# Substitutions in a nanobody designed against the toxin RelE

Target, addiction module toxin RelE: MRVEYDPDFLKQLKKLDVRIRNRFKKVIIIFSKDPNNSVLNNHKLKDEWVGYRSIDVTNDYRAIYEEVKVGNETFAYFSAFGTHEELYSSIN

Starting nanobody (VHH), 125 residues: QVQLQESGGGTVQPGGSLKLSCSAAPEIAFRFRHMGWFRQAPGQEREFVAGIRWFSGYTYYADSVKGRFTISRDNAMNAVYLQMNSVKAEDTAVYYCAASTDPRYRRSEEDYDYWGQGTQVTVSS

Predicted starting complex, target first:
């Protein structure tokens, strides 16, 4: 799976501890080879995140992406990075 | 200076078709996550019509227009379109193009930060 990053995703990632950034680098290699690998816990999101998918980076950190279709190709566009609480705490 | 500009409004017979266009200034379009269309009939509140996620192309519609209207986008041209088919008298309104920088699902006018000035669509028997 080819991967692209939203600039805001990269900004969020740069603000984090190097340990979390290094973990993401490892996770994205797994994702690129097989986005369905069970260690990723890859699943569709609902409600305010409908149309997006989530993968686990750490016990608490998640990377949120959407699939973008261009012709016959599909790539993953990573849109948000944060803890479970940060991503889902804005319930309104 | 207008940041979103609608075009393509006019008069159409019931059952007919019309295509609306909206173009965005290049300097703001790179921030967009959603674009959409709202409409306002005389004496009514502005209501959501259709939206599209800017990068993925995921589309969503108000129930009143599902199956009749189609939203699309052209990222290279910084544009969004609304193809209106099988139009009804109830579709008479000023149509507004709108955009949001939030990646989450957006259907409320409060969730949109950028607005056009509107284009009139009149369905005349």
């Amino acid at each position: 799976m080819r991967v692209e990053y939203d600039p805001d995703f990269l900004k969020q990632l740069k603000k984090l501890d190097v340990r979390i950034r290094n973990r993401f680098k490892k996770v994205i290699i797994i994702f690129s080879k097989d986005p369905n690998n069970s260690v990723l816990n890859n699943h569709k999101l609902k409600d305010e995140w409908v149309g997006y998918r989530s993968i686990d980076v750490t016990n608490d950190y998640r990377a949120i992406y959407e699939e973008v279709k261009v012709g016959n190709e599909t790539f993953a566009y990573f849109s948000a990075f944060g803890t479970h609480e940060e991503l889902y705490s804005s319930i309104n | 200076q207008v940041q979103l500009q609608e075009s393509g409004g006019g008069t159409v017979q019931p059952g007919g078709s019309l295509k609306l266009s909206c173009s965005a200034a290049p300097e703001i379009a790179f921030r967009f996550r959603h674009m959409g269309w709202f409409r306002q009939a005389p004496g009514q509140e502005r209501e959501f019509v259709a939206g599209i996620r800017w990068f993925s192309g995921y589309t969503y519609y108000a129930d009143s227009v599902k199956g009749r209207f189609t939203i699309s986008r052209d990222n290279a041209m910084n544009a969004v379109y609304l193809q209106m088919n099988s139009v009804k008298a109830e579709d008479t309104a000023v149509y507004y193009c709108a955009a949001s920088t939030d990646p989450r699902y957006r259907r409320s006018e409060e969730d949109y930060d950028y607005w056009g000035q509107g284009t009139q669509v009149t369905v005349s028997s």

The site on the target comprises the loop residues E48 to Y52, the strand residues E66, E67, V68, Y77 and S79, and an acidic pair, D6 in a loop and D8 in a helix. The nanobody's CDR1 faces the acidic pair, CDR2 spans the strands and the V50 to Y52 stretch, and CDR3 lies along the E48 loop. Numbering is sequential along each chain and follows no antibody scheme.

All structures and binding outcomes here are computational predictions, not experimental measurements. Each variant is built on and compared with the incumbent, the best design up to that point. Substitutions are always in the nanobody.

## 1. R104S

R104 in CDR3 lies against the target's E48 and W49, forming a salt bridge with E48 and a hydrogen bond with S90. Serine here is expected to hurt binding, and the starting design remains the incumbent. The variant cannot be placed reliably on the target. Loss of both arginine's charge and its reach is a plausible cause.

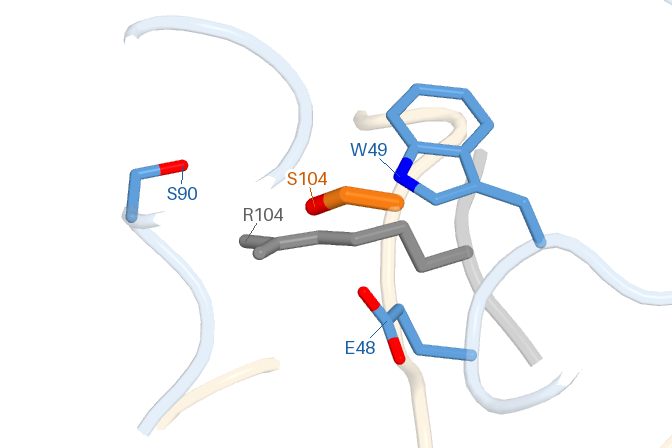
R104S near the target's E48, W49 and S90, with the old side chain in gray, the new one in orange and target residues in blue. Dashes in these pictures mark polar contacts in a single prediction; a bond that most other predictions lack is treated as absent in the text.

## 2. F55V

F55 in CDR2 rests against the target's Y77. Predicted affinity increases with valine, and this variant becomes the incumbent. V55 also touches Y77, so the contacts alone do not explain the gain. A compact hydrophobic group may fit beside the tyrosine more easily than a second ring.

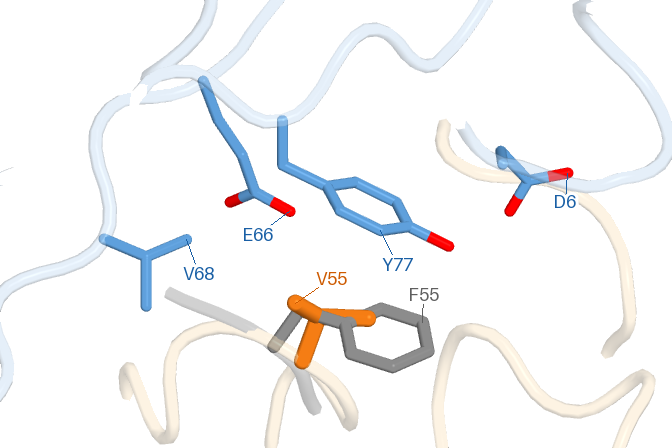
F55V with the target's D6, E66, V68 and Y77.

## 3. Y105L and E109P

In CDR3, Y105 contacts the target's E48 and V50 and makes a backbone-to-backbone hydrogen bond with E48, while E109 has no persistent target contact. The pair is predicted to be advantageous, and both substitutions are carried forward.

L105 retains both interactions with E48 but not the contact with V50, and P109 stays off the target. Proline might stiffen the loop or remove an unfavorable charge near an acidic site, but neither substitution can be credited individually.

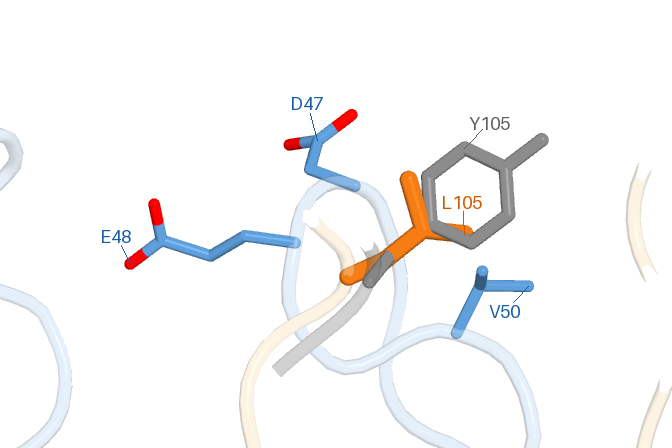
Y105L with the target's D47, E48 and V50.

## 4. Y58R and R104Y

Y58 in CDR2 covers the target's V50 and G51, and R104 pairs with E48 while leaning on W49. Together the substitutions are expected to reduce affinity sharply, so neither is kept. No dependable bound structure emerges. The variant gives up both an aromatic surface and the charge facing E48, and their shares of the loss cannot be separated.

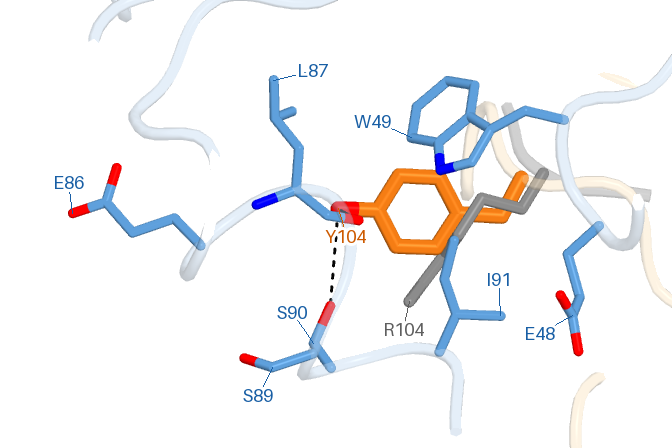
R104Y with nearby target residues, including E48, W49 and S90.

## 5. S100T

S100 in CDR3 makes no lasting contact with the target. Threonine is expected to enhance affinity and joins the incumbent. T100 also stays clear of the target, and the nanobody's Y58 loses its contact with G51, so the interface offers no explanation. The branched side chain may help support the shape of CDR3.

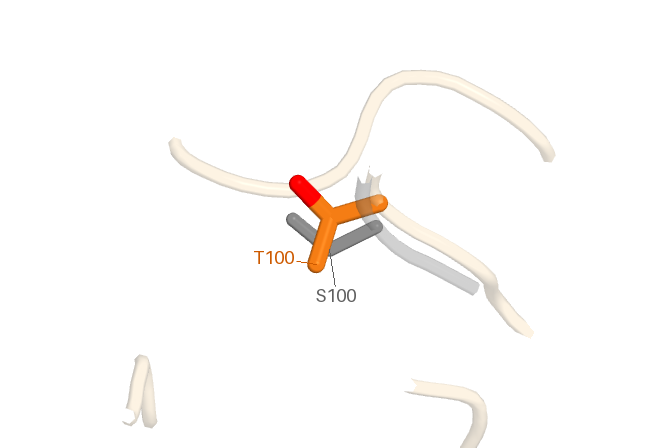
S100T, with no target residue close enough to be drawn.

## 6. S56R

S56 in CDR2 sits against the target's E66 and hydrogen bonds to it. Arginine is predicted to be severely damaging and is discarded. The binding arrangement becomes too uncertain to interpret. Although a positive charge might seem to suit a glutamate, the long side chain probably cannot reproduce serine's close-range fit.

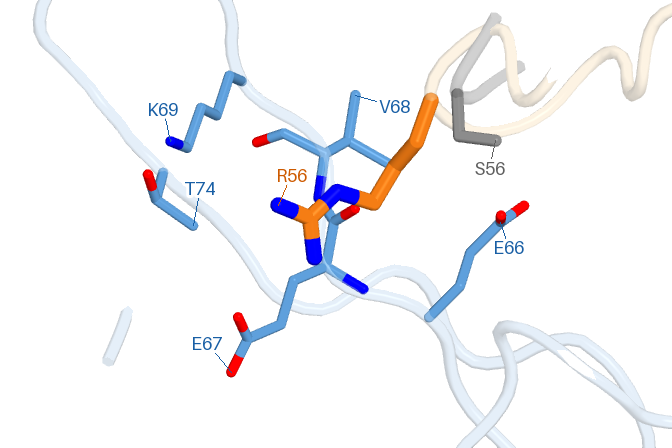
S56R laid onto the incumbent's pose, with the target's E66, E67, V68, K69 and T74.

## 7. F32I

F32 in CDR1 has no consistent target contact. Isoleucine is predicted to be tolerated, with essentially no change in binding, and the incumbent stands. I32 likewise stays away from the target, which suggests that either hydrophobic residue serves here.

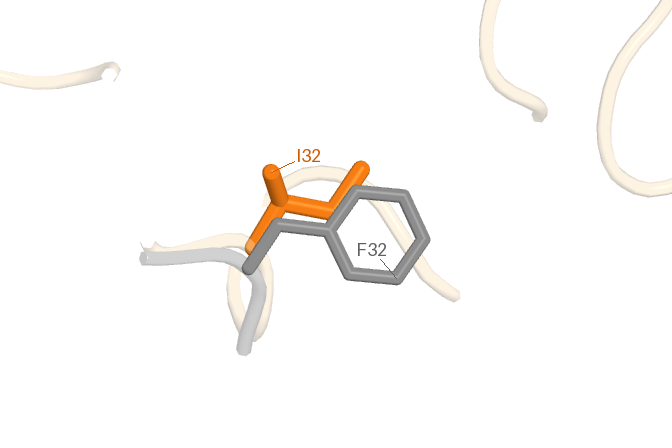
F32I, with no target residue near enough to show.

## 8. R53L

R53 in CDR2 hydrogen bonds to the backbone of the target's V50 and G51, contacts G51, Y52 and E66, and forms a salt bridge with E66. Predicted affinity decreases with leucine, so arginine stays.

L53 still touches G51 and Y52, but its side chain cannot make polar bonds. The nanobody's R33 rearranges, gaining a salt bridge with E66 and hydrogen bonds with Y52 and S79 while losing its packing against D6. This apparently fails to replace the bonds made by R53.

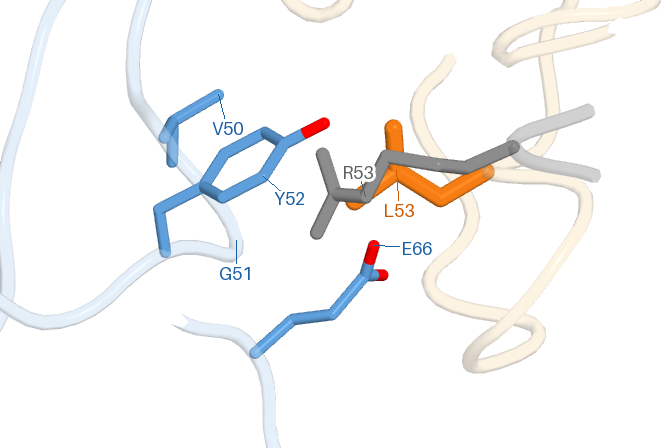
R53L with the target's V50, G51, Y52 and E66.

## 9. V55M

V55 in CDR2 touches the target's V68 and Y77 in the incumbent. Methionine leaves predicted affinity about the same, and valine is retained. M55 keeps the contact with Y77 but not with V68. A flexible nonpolar chain seems to fit here about as well as a short branched one.

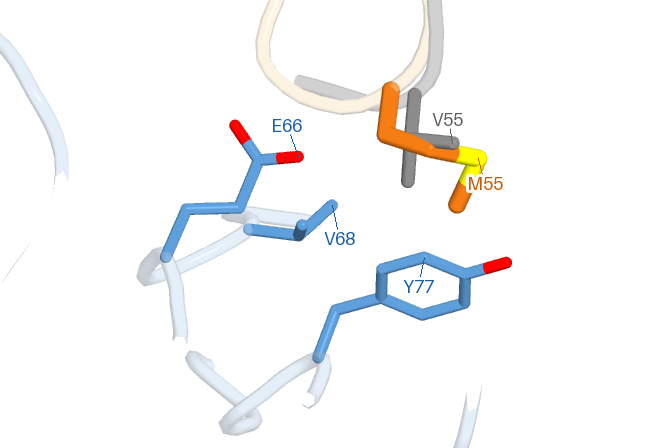
V55M with the target's E66, V68 and Y77.

## 10. S56G

This variant removes the side chain of S56, the hydrogen-bonding partner of the target's E66. The substitution is expected to hurt binding considerably and is not adopted. G56 no longer meets E66 and only grazes V50. Since arginine also fares badly, the position appears to need a short polar group, and small size alone is not enough.

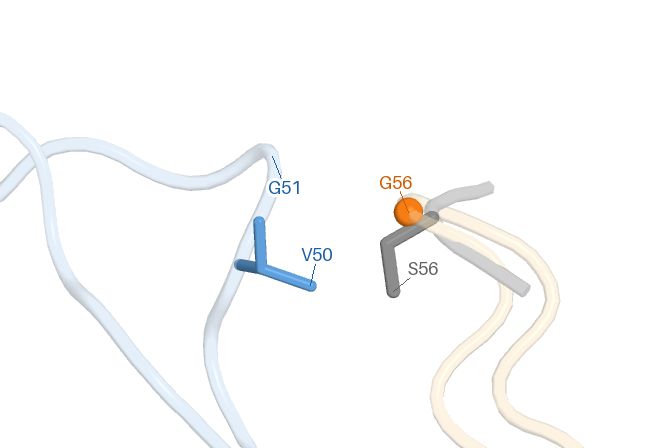
S56G with the target's V50 and G51, the incumbent laid onto the variant's pose.

## 11. R104N

Asparagine replaces the CDR3 arginine that lies along the target's E48 and W49 and pairs with the E48 carboxylate. Predicted affinity decreases steeply, leaving the incumbent in place. The variant has no well-defined position on the target. A short, neutral amide is probably a poor stand-in for a long, charged side chain.

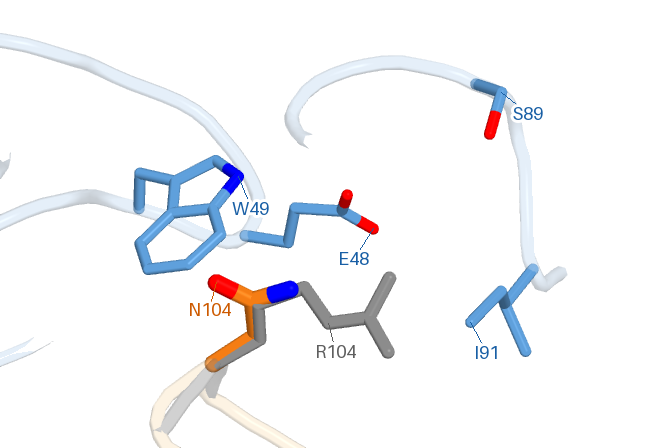
R104N laid onto the incumbent's pose, with the target's E48, W49, S89 and I91.

## 12. R33Y

R33 in CDR1 touches the target's D6 and S79, with a salt bridge to D6 and a hydrogen bond to the S79 backbone. Tyrosine is expected to reduce affinity and is set aside.

Y33 lies against D6 and hydrogen bonds to D6 and D8, and the nanobody's Y58 regains G51. The salt bridge and the link to S79 are gone, however. The acidic pair seems to favor a positive charge over a neutral donor.

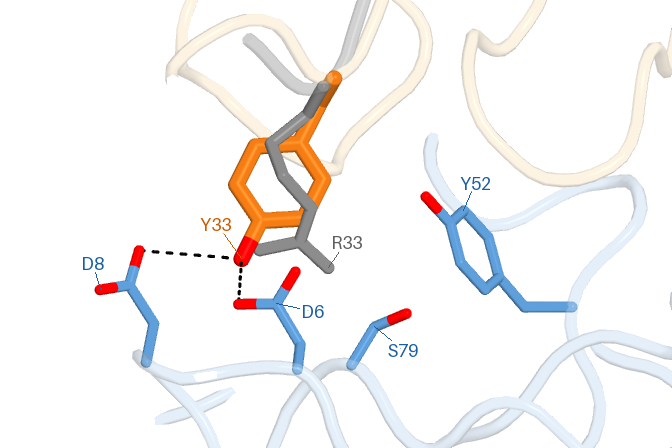
R33Y with the target's D6, D8, Y52 and S79.

## 13. R104S

The substitution from variant 1 is now made in the current incumbent, where R104 still contacts the target's W49 and forms a salt bridge with E48. Here it is predicted to be highly damaging, and arginine is again retained.

S104 touches both E48 and W49 but cannot make the salt bridge, and the nanobody's R106 loses its own salt bridge to E48. Contact without charge pairing appears insufficient at this part of the target.

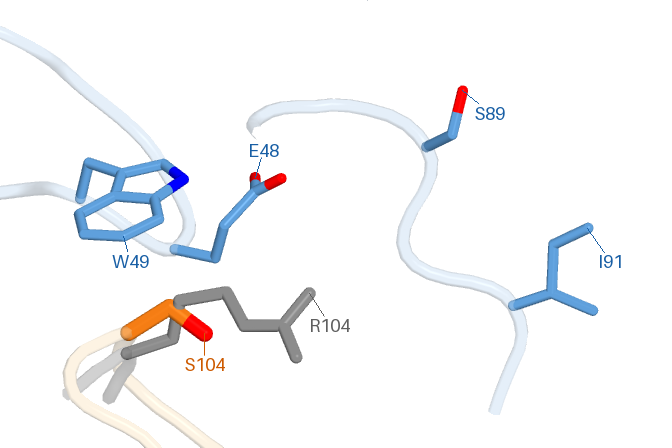
R104S with the target's E48, W49, S89 and I91.

## 14. P103G and L105T

In CDR3, P103 rests on the target's W49 and hydrogen bonds through its backbone to Y52, while L105 contacts E48 and bonds to its backbone. The combination is expected to reduce affinity greatly, and both original residues stay.

G103 keeps the bond to Y52 but loses W49, and T105 preserves both interactions with E48. Elsewhere in the nanobody, Y58 gains contact with G51 and R33 stops packing against D6. Losing proline's rigidity and its fit against tryptophan is a plausible cause, although threonine may also contribute.

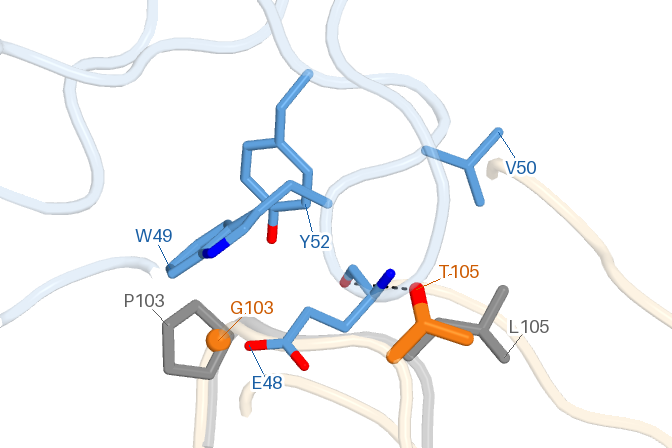
P103G and L105T with the target's E48, W49, V50 and Y52.

## 15. R104L

Leucine takes the place of R104, which meets the target's W49 and is the charged partner of E48. A large decrease in affinity is predicted, and the incumbent is unchanged. No reliable complex is obtained. Leucine could in principle suit a tryptophan, but like serine, asparagine and tyrosine it offers E48 no positive charge, the likely common deficiency.

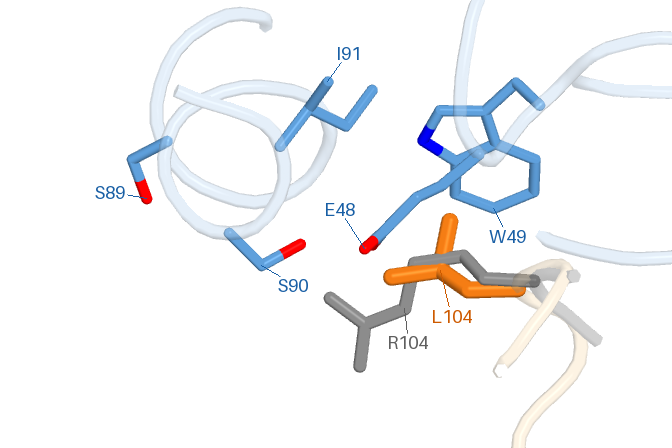
R104L with the target's E48, W49, S89, S90 and I91.

## 16. S56Y and L105N

S56 in CDR2 hydrogen bonds to the target's E66, and L105 in CDR3 lies against E48 with a backbone bond to it. This pair is expected to hurt binding badly and is not carried forward.

Y56 contacts V68, F75 and Y77 instead of E66, and the nanobody's V55 loses Y77. N105 keeps the backbone bond and adds a hydrogen bond to the V50 backbone, but no longer packs against E48. Loss of the E66 bond would fit the other variants at position 56, though the two effects are not isolated.

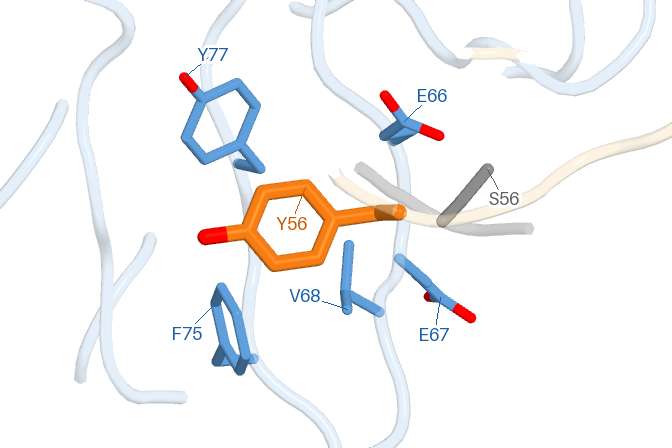
S56Y with the target's E66, E67, V68, F75 and Y77.

## 17. H34S

H34 in CDR1 makes only marginal contact with the target's Y52. Serine is expected to help binding, and the variant becomes the incumbent.

S34 has no stable target contact of its own. In the nanobody, R33 gains a salt bridge with D8 and Y58 regains G51, while R53 loses its salt bridge with E66. The smaller residue may act indirectly, giving nearby side chains room to settle.

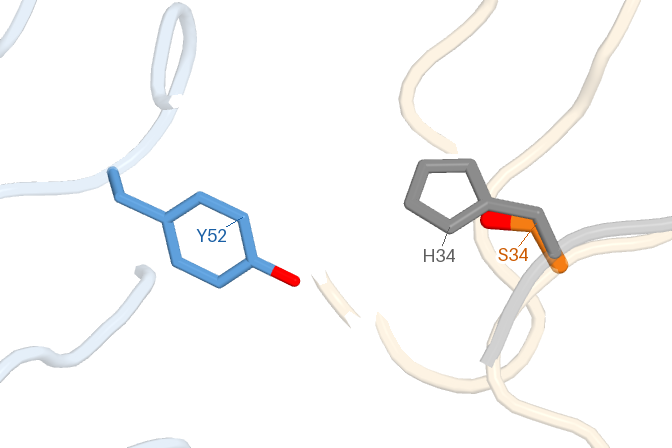
H34S with the target's Y52.

## 18. V55F

This substitution restores the starting phenylalanine at CDR2 position 55, where valine touches the target's Y77. Predicted affinity decreases, so valine is kept, in agreement with variant 2.

F55 still contacts Y77. The nanobody's R33 gains a hydrogen bond to S79 but loses its bond to that residue's backbone, its packing against D6 and its salt bridge with D8. The bulky ring may shift the fit enough to disturb CDR1.

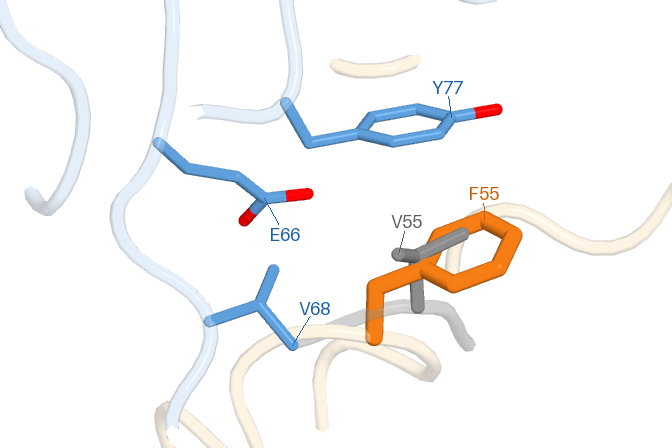
V55F with the target's E66, V68 and Y77.

## Final design and what the target favors

The best design overall is variant 17, carrying H34S, F55V, S100T, Y105L and E109P. Its predicted binding is far better than that of the starting nanobody, and its interface is modelled with moderate confidence.

Final sequence: QVQLQESGGGTVQPGGSLKLSCSAAPEIAFRFRSMGWFRQAPGQEREFVAGIRWVSGYTYYADSVKGRFTISRDNAMNAVYLQMNSVKAEDTAVYYCAATTDPRLRRSPEDYDYWGQGTQVTVSS

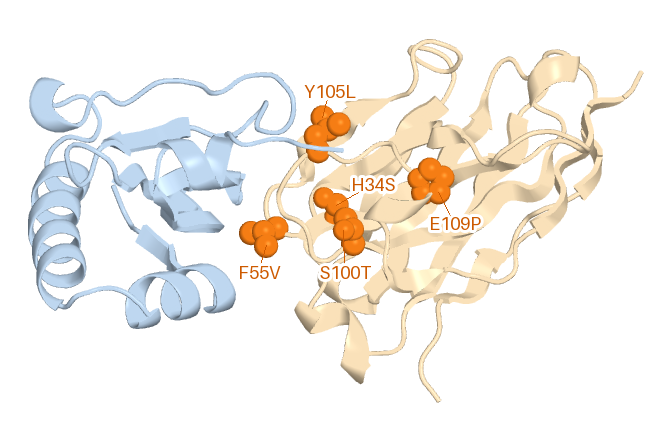
The final complex, with the target in pale blue, the nanobody in pale orange and side chains that differ from the start as orange spheres.

The predictions favor positive charge opposite the target's acidic residues. The nanobody's R104, joined by R106, pairs with E48, and R33 pairs with D6 and D8. Arginine is also preferred over leucine at position 53, where it bonds to the V50 backbone and contacts Y52, although the final design does without its salt bridge to E66. At position 56, E66 appears to need the short hydroxyl of serine.

Nonpolar contacts complete the interface. Position 55 favors valine or methionine against the target's Y77. The nanobody's P103 meets W49, Y58 covers V50 and G51, and L105 lies along E48, though these three were changed only in pairs and their individual importance is uncertain. Serine at 34 and threonine at 100 are favored without steady contact with the target.

The changes to avoid, according to the predictions, are neutral replacements for arginine at 33, 53 and especially 104, glycine or a large side chain at 56, and phenylalanine at 55.